The binder covers a surface of a DUF1904 family protein from Catenovulum where both ends of the chain meet nearby loops and part of a helix, mixing aromatic side chains with charged ones.

Target sequence: MPHLRLYAVPEEAAVAASETLLPKLAEIVDCPLDYFTLQLVNSTFYSAGKKVCGEPYIDVHWFAREQAVQDKFAACVQEFFLPYFSGQDITCVFTTLEGKDYYENGVHY

The binder is a nanobody that starts as: EVQLVESGGGLVQAGGSLRLSCVASGIDRDLLLVAWYRQPPGNERDWVATIWRSRLYYADSVKGRFTVSRDNAKNTLYLQMNSLEPEDTATYYCWDEVDNIWGQGTLVTVSS

Structure prediction before any mutation:
Amino acid sequence: MPHLRLYAVPEEAAVAASETLLPKLAEIVDCPLDYFTLQLVNSTFYSAGKKVCGEPYIDVHWFAREQAVQDKFAACVQEFFLPYFSGQDITCVFTTLEGKDYYENGVHY
Amino acid sequence: EVQLVESGGGLVQAGGSLRLSCVASGIDRDLLLVAWYRQPPGNERDWVATIWRSRLYYADSVKGRFTVSRDNAKNTLYLQMNSLEPEDTATYYCWDEVDNIWGQGTLVTVSS
């Protein structure tokens, strides 16, 4: 159930991530690849009353694992996206899913 | 408080079979996302099989030999292990991913 949302990321990077990043992440987590979803989220950024270019932001919602696994996951994400950006910070944030708050077909986990 | 307890491990000859059980207590929901892992002596834990709602997943090393199942009425996860090989020797753990709860493990030893 790792749900990855990509903001301010080129579509070519999102396509490549779906082919090579996700299998590496599944190996780090030691889980089926089918757990993963990957979205490219179209978004507009604003600062001081003006439209600006966003910096890459990767939002991960998952049933959490140990900090060591999370650190490896984040490092893998950083390494993958780094070549697509020059001089920009890459942000990766994790949000823990709680089973009672996660519904599928009207039934929570 | 949810607790998982594995049982059914033991010594078996190569080619033999074992059935492991994992009983969940203190649970107020169905076991919708549960797995078996194993830890060979001197190695890290490896994924074996997962039940994700109605979907079943297996590691390549156990496909066709192992079958995972669950009985929600009994809050029990099962692992049927057939055609056992010495490489299957490990401590087997059940895991509830939703609450990140591990069982204590049950040792399986496969002799050649």

All structures and binding effects here are computed, not measured. Numbering runs sequentially along each chain, not by an antibody scheme. Edits are always to the binder, and each trial builds on the current lead, the best design so far. Binder positions 29–33 lie in the loop CDR1, 50–57 in CDR2 and 95–100 in CDR3.

Binder L32 rests on target Y109, S54 has no steady contact, and W95 lies against target R65. What happens to binding with L32→H, S54→D and W95→A? Predicted binding increases greatly, making this the current lead. H32 stays on target Y109, while D54 and A95 have no steady partner. Binder T50, R53 and E97 gain hydrogen bonds, which may explain the rise, though no edit can be credited alone.

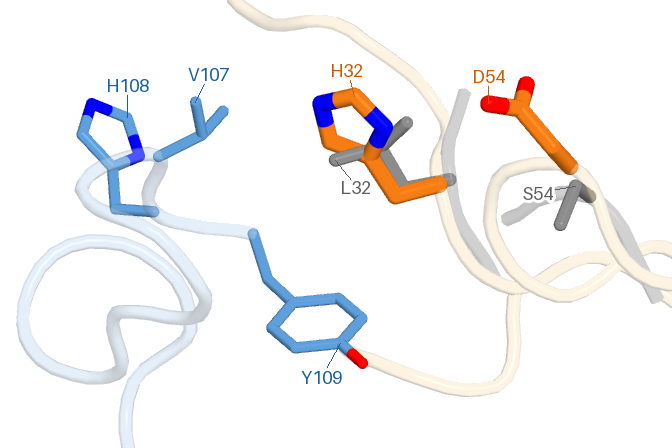
L32→H and S54→D near target V107, H108 and Y109, with old side chains gray, new ones orange and target residues blue. The close-ups each come from a single predicted structure, whose polar contacts are dashed; the text counts only contacts that most of the models share.

Does N100→W help or harm, given that N100 touches target R65 and hydrogen-bonds to target E66? Neither, by prediction, so the current lead stays. W100 hydrogen-bonds to the target backbone at F63 and A64, but binder E97 loses its salt bridge to target R65, perhaps cancelling the gain.

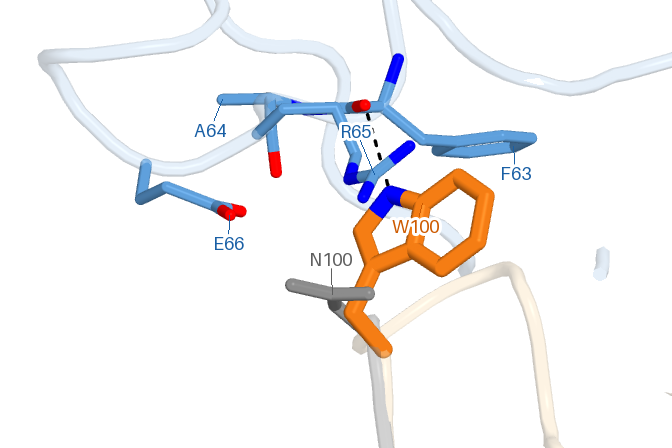
N100→W beside target F63, A64, R65 and E66.

Binder W52 touches target M1, D34 and Y35 and hydrogen-bonds to target Y109; Y57 touches target D34, and N100 target R65 and E66. Should W52→R, Y57→K and N100→P be avoided? Together, yes: predicted binding drops sharply. The binder cannot be placed reliably, so contacts offer no explanation.

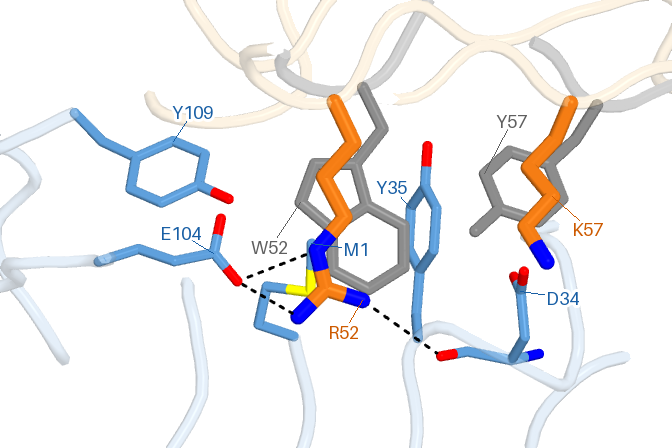
W52→R and Y57→K near target M1, D34, Y35 and Y109.

Binder R29 grazes target Y109, H32 rests on it, and N100 bonds to target E66. After R29→E, H32→F and N100→Q, does the binder attach better? No, it is predicted to attach far less well. E29 grazes target H108 and F32 adds target V107, but Q100 loses the hydrogen bond, one possible contributor.

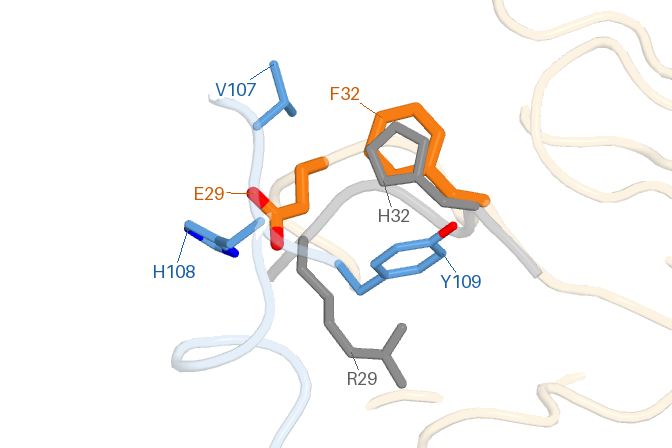
H32→F and R29→E near target V107, H108 and Y109.

Binder R53 forms a salt bridge with target E104, bonds to the target V107 backbone and touches target Y109. Does R53→L strengthen the hold? No, modelled binding weakens. Leucine touches target E104 and Y109, but its side chain can make neither polar link, a likely cost in this design.

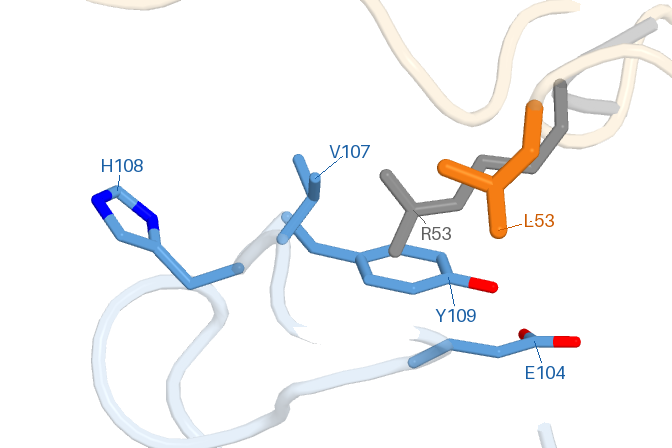
R53→L beside target E104, V107 and Y109.

Binder R53, Y57 and N100 reach target E104, D34 and E66, respectively. Would I regret ordering R53→P, Y57→H and N100→T? Probably; computed binding gets much worse. No dependable pose emerges to show which edit is responsible.

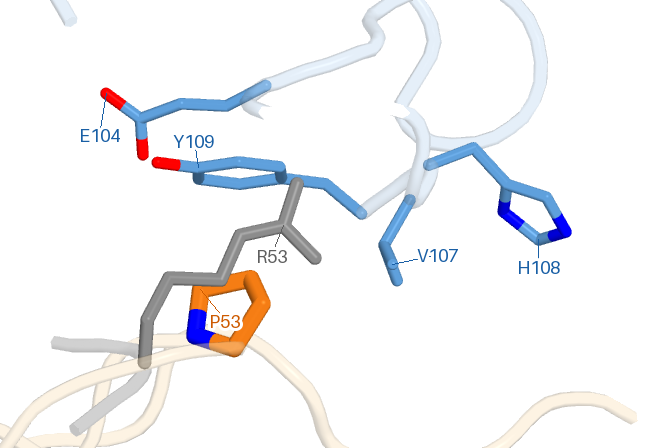
R53→P beside target E104, V107 and Y109.

Binder L33 nestles among target M1, Y35, F63 and Y109. What does L33→I do to binding? Predicted binding decreases. Isoleucine keeps target M1 and Y109 but loses the other two rings, suggesting that branching nearer the backbone fits less well.

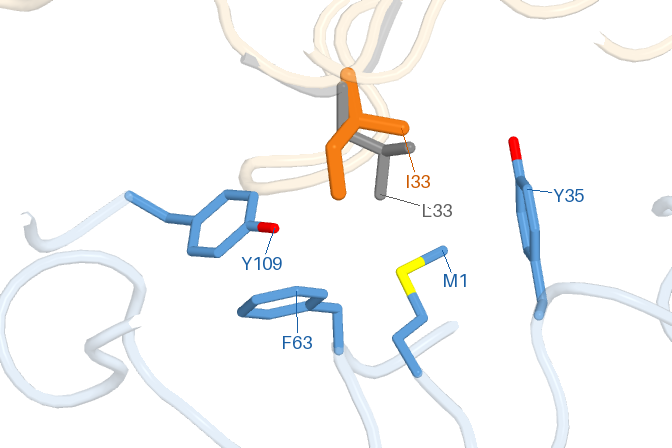
L33→I among target M1, Y35, F63 and Y109.

Binder W52 bonds to target Y109, R53 to target E104, and E97 to target Y35 and R65. Do W52→V, R53→S and E97→S help or harm? They greatly harm predicted binding. Removing so many polar links together may be too much, but there is no trustworthy pose to check.

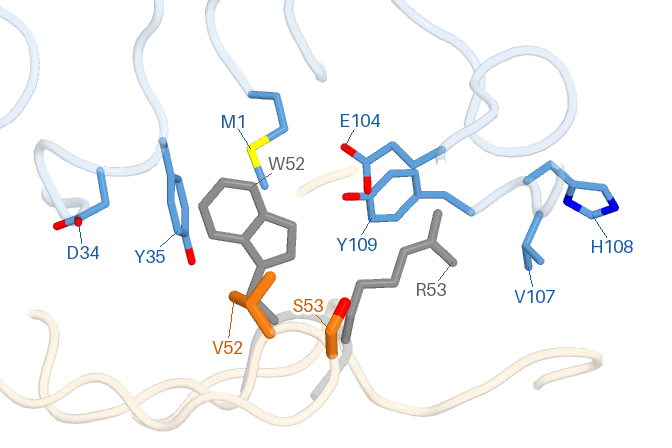
W52→V and R53→S laid onto the earlier design's pose, near target Y35, E104 and Y109.

Binder W52 and Y57 both touch target D34, while V98 lies on target F63 and Y109. Should W52→M, Y57→H and V98→W be avoided? As a set, yes: computed binding falls steeply. The binder's placement becomes uncertain, leaving the cause open.

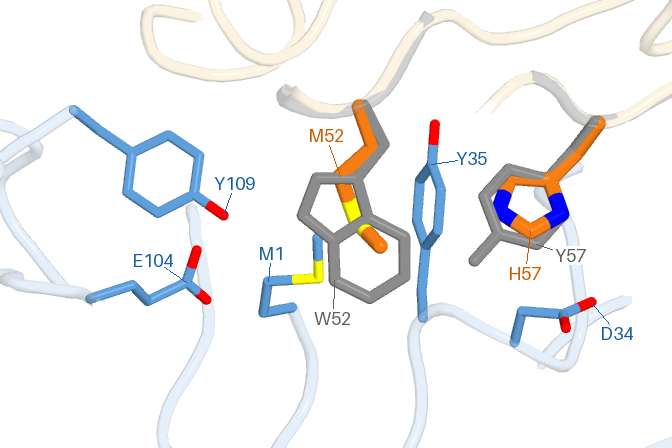
W52→M and Y57→H laid onto the earlier design's pose, near target M1, D34 and Y35.

Binder H32 rests on target Y109, R53 links to target E104 and V107, and Y57 touches target D34. Does the binder attach better after H32→Y, R53→L and Y57→F? No, predicted attachment is much poorer. Y32 adds target V107 and F57 stays on target D34, while L53 merely touches target E104. The lost arginine links probably contribute, as with R53→L alone, but the contacts do not explain the larger drop.

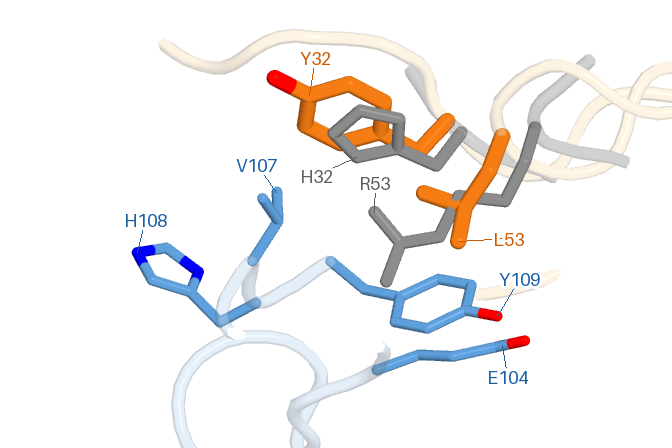
R53→L and H32→Y near target E104, V107, H108 and Y109.

Binder T50 touches and hydrogen-bonds to target Y35. Does T50→W strengthen the hold? Yes, it is predicted to, and this becomes the current lead. W50 spreads over target C31, P32 and Y35, and binder W47 and Y57 gain contacts nearby. Broader nonpolar packing apparently outweighs the lost hydrogen bonding.

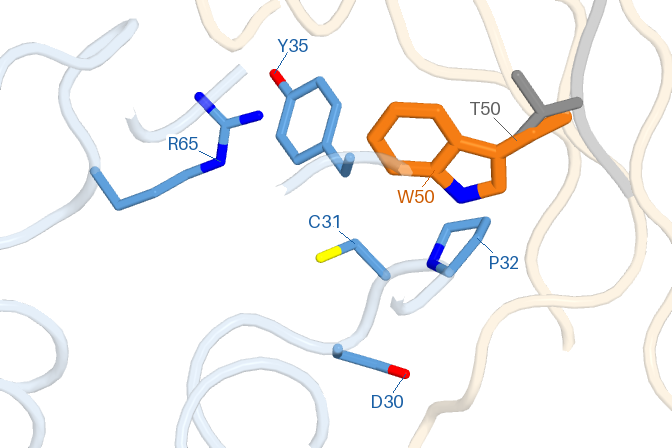
T50→W beside target C31, P32 and Y35.

Binder W52 spans target M1, D34, Y35 and Y109, binder R53 pairs with target E104, and A95 has no steady partner. Would I regret ordering W52→V, R53→G and A95→Y? No, predicted binding improves, and all three join the current lead. V52 keeps target M1 and Y35, the G53 backbone hydrogen-bonds to target Y109, and Y95 both lies against and hydrogen-bonds to target R65. Binder R55 takes over the salt bridge to target E104. Together these links may more than repay the loss of two large side chains.

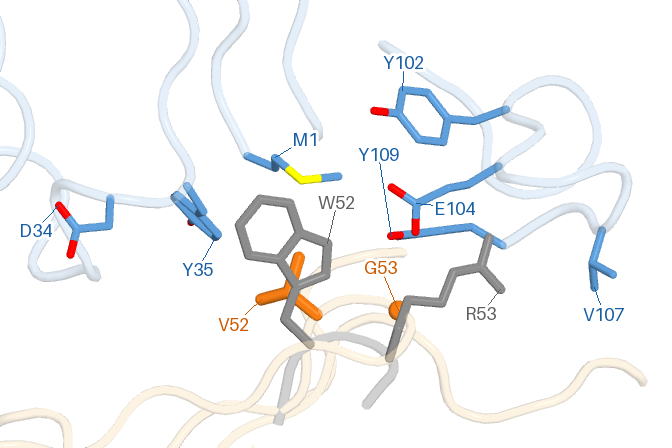
W52→V and R53→G near target M1, Y35, E104 and Y109.

Binder Y57 covers target P32, D34 and Y35, while binder Y95 and N100 both meet target R65. What happens with Y57→K, Y95→L and N100→F? Computed binding decreases sharply. Losing two tyrosines may undermine two patches at once, but the pose is too uncertain to tell.

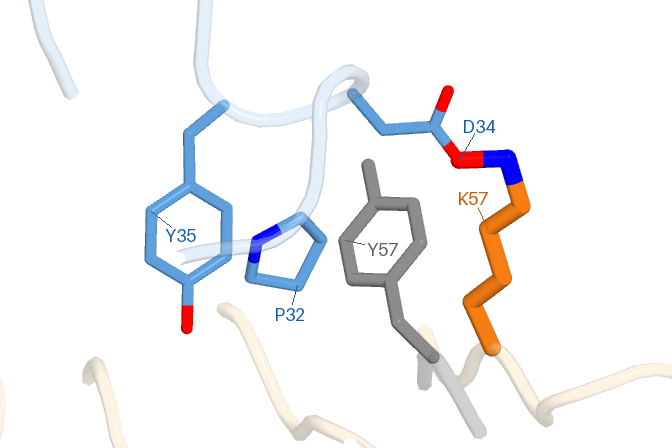
Y57→K beside target P32, D34 and Y35.

Binder R29 brushes target Y109, V52 sits on target M1 and Y35, and N100 meets target R65 and E66. Do R29→K, V52→R and N100→P help or harm? They harm predicted binding badly. K29 still brushes target Y109, R52 gains links to target E104 and Y109, and P100 has no steady partner. Binder G53 and E97 lose their hydrogen bonds to target Y109 and Y35, so the losses plausibly exceed the gains.

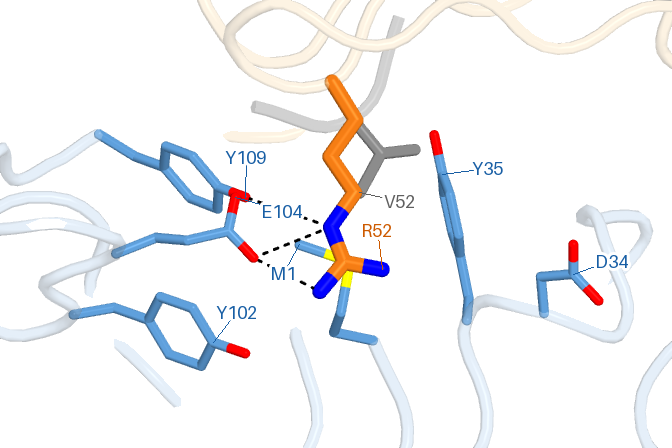
V52→R near target M1, Y35, E104 and Y109.

Binder Y95 lies against target R65 and hydrogen-bonds to it. Should Y95→K be avoided? Yes, modelled binding drops steeply, and the binder finds no reliable placement. Putting a positive charge beside the target's arginine is a likely cause.

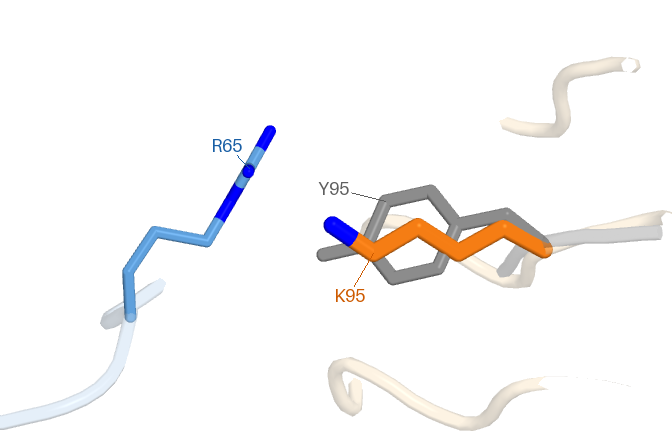
Y95→K laid onto the earlier design's pose, beside target R65.

Binder V52 touches target M1 and Y35. Does the binder attach better after V52→R alone? No, it is predicted to attach far less well. R52 keeps both contacts and forms a salt bridge with target E104, yet binder G53 again loses its bond to target Y109, and binder E97 lets go of target Y35. The long, charged side chain seems to disturb its neighbors more than one salt bridge can repay.

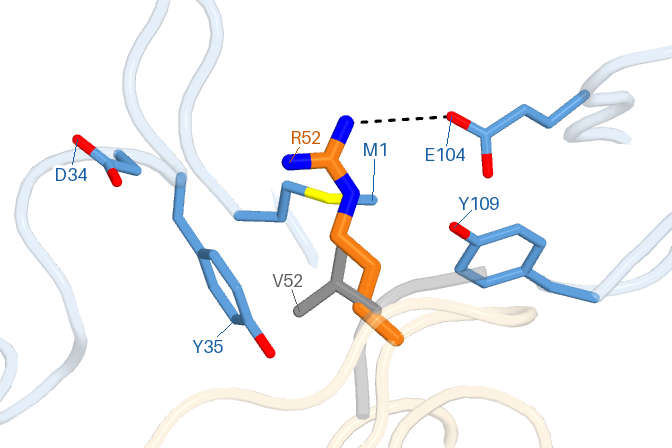
V52→R among target M1, Y35, E104 and Y109.

Binder Y57 covers target P32, D34 and Y35; binder E97 engages target M1, Y35, F63 and R65; and N100 bonds to target E66. Do Y57→L, E97→D and N100→M strengthen the hold? No, computed binding gets weaker. L57 loses target Y35, the shorter D97 keeps only its polar links to target Y35 and R65, and M100 touches target R65 and E66 without a hydrogen bond. These losses probably add up.

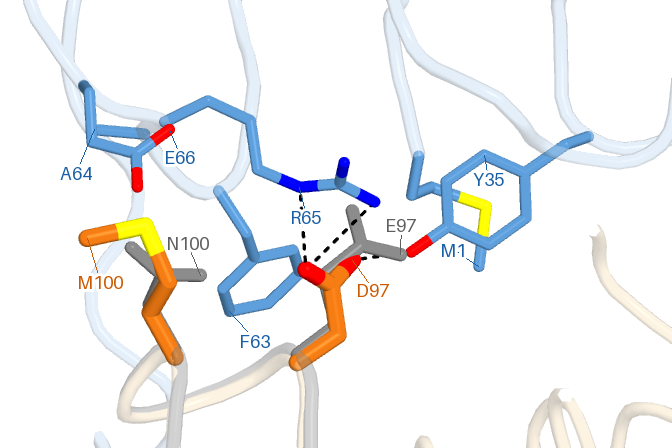
E97→D and N100→M near target M1, Y35, F63, R65 and E66.

Binder H32 bonds to the target H108 backbone and rests on target Y109, W50 covers target P32 and Y35, and V52 touches target M1 and Y35. Would I regret ordering H32→N, W50→T and V52→W? Probably; predicted binding is far worse. T50 and W52 hydrogen-bond to target Y35 and Y109, respectively, but N32 loses the backbone bond and T50 does not reach target P32. Undoing the favorable T50→W likely accounts for part of the fall.

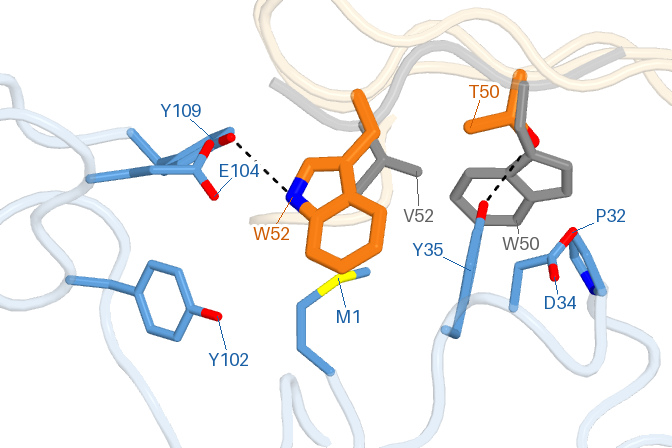
V52→W and W50→T near target M1, P32, Y35 and Y109.

Binder L33 sits among the rings of target Y35, F63 and Y109. What happens to binding with L33→Q? It is predicted to decrease greatly. Q33 keeps target F63 and Y109 but loses Y35, and binder G53 loses its hydrogen bond. A polar amide appears to suit this aromatic pocket poorly.

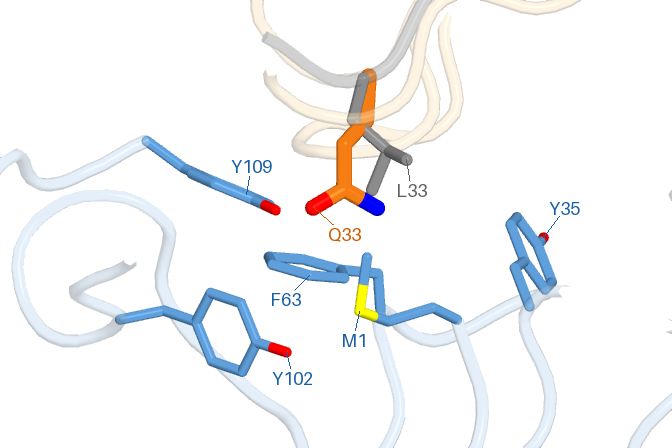
L33→Q among target Y35, F63 and Y109.

The best design overall is the one produced by W52→V, R53→G and A95→Y. Relative to the start it carries L32→H, T50→W, W52→V, R53→G, S54→D and W95→Y, and it is predicted to bind far better, with a confidently modelled interface.

Final sequence: EVQLVESGGGLVQAGGSLRLSCVASGIDRDLHLVAWYRQPPGNERDWVAWIVGDRLYYADSVKGRFTVSRDNAKNTLYLQMNSLEPEDTATYYCYDEVDNIWGQGTLVTVSS

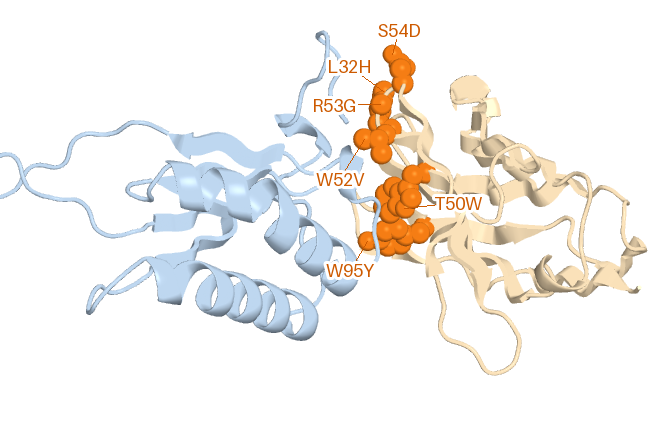
The whole final complex, with the target pale blue, the binder pale orange and side chains that differ from the start as orange spheres.

The predictions favor a binder that packs closely around target Y35 and adds polar links nearby. Binder position 33 prefers leucine to isoleucine or glutamine among the target's rings, and position 50 prefers a broad tryptophan over target P32 and Y35, with binder Y57 alongside. Target R65 is met by binder Y95, the negative charge of E97, and N100, where tryptophan is also tolerated. At the target's C-terminal end, binder H32 and the G53 backbone supply hydrogen bonds, and binder R55 pairs with target E104. The small V52 and G53 are favored as a set with Y95, with no evidence for either alone. The predictions argue against arginine at 52, lysine at 95 and trading arginine for leucine at 53. Every combination that replaces Y57 or E97 also fares worse, though neither position is tested alone.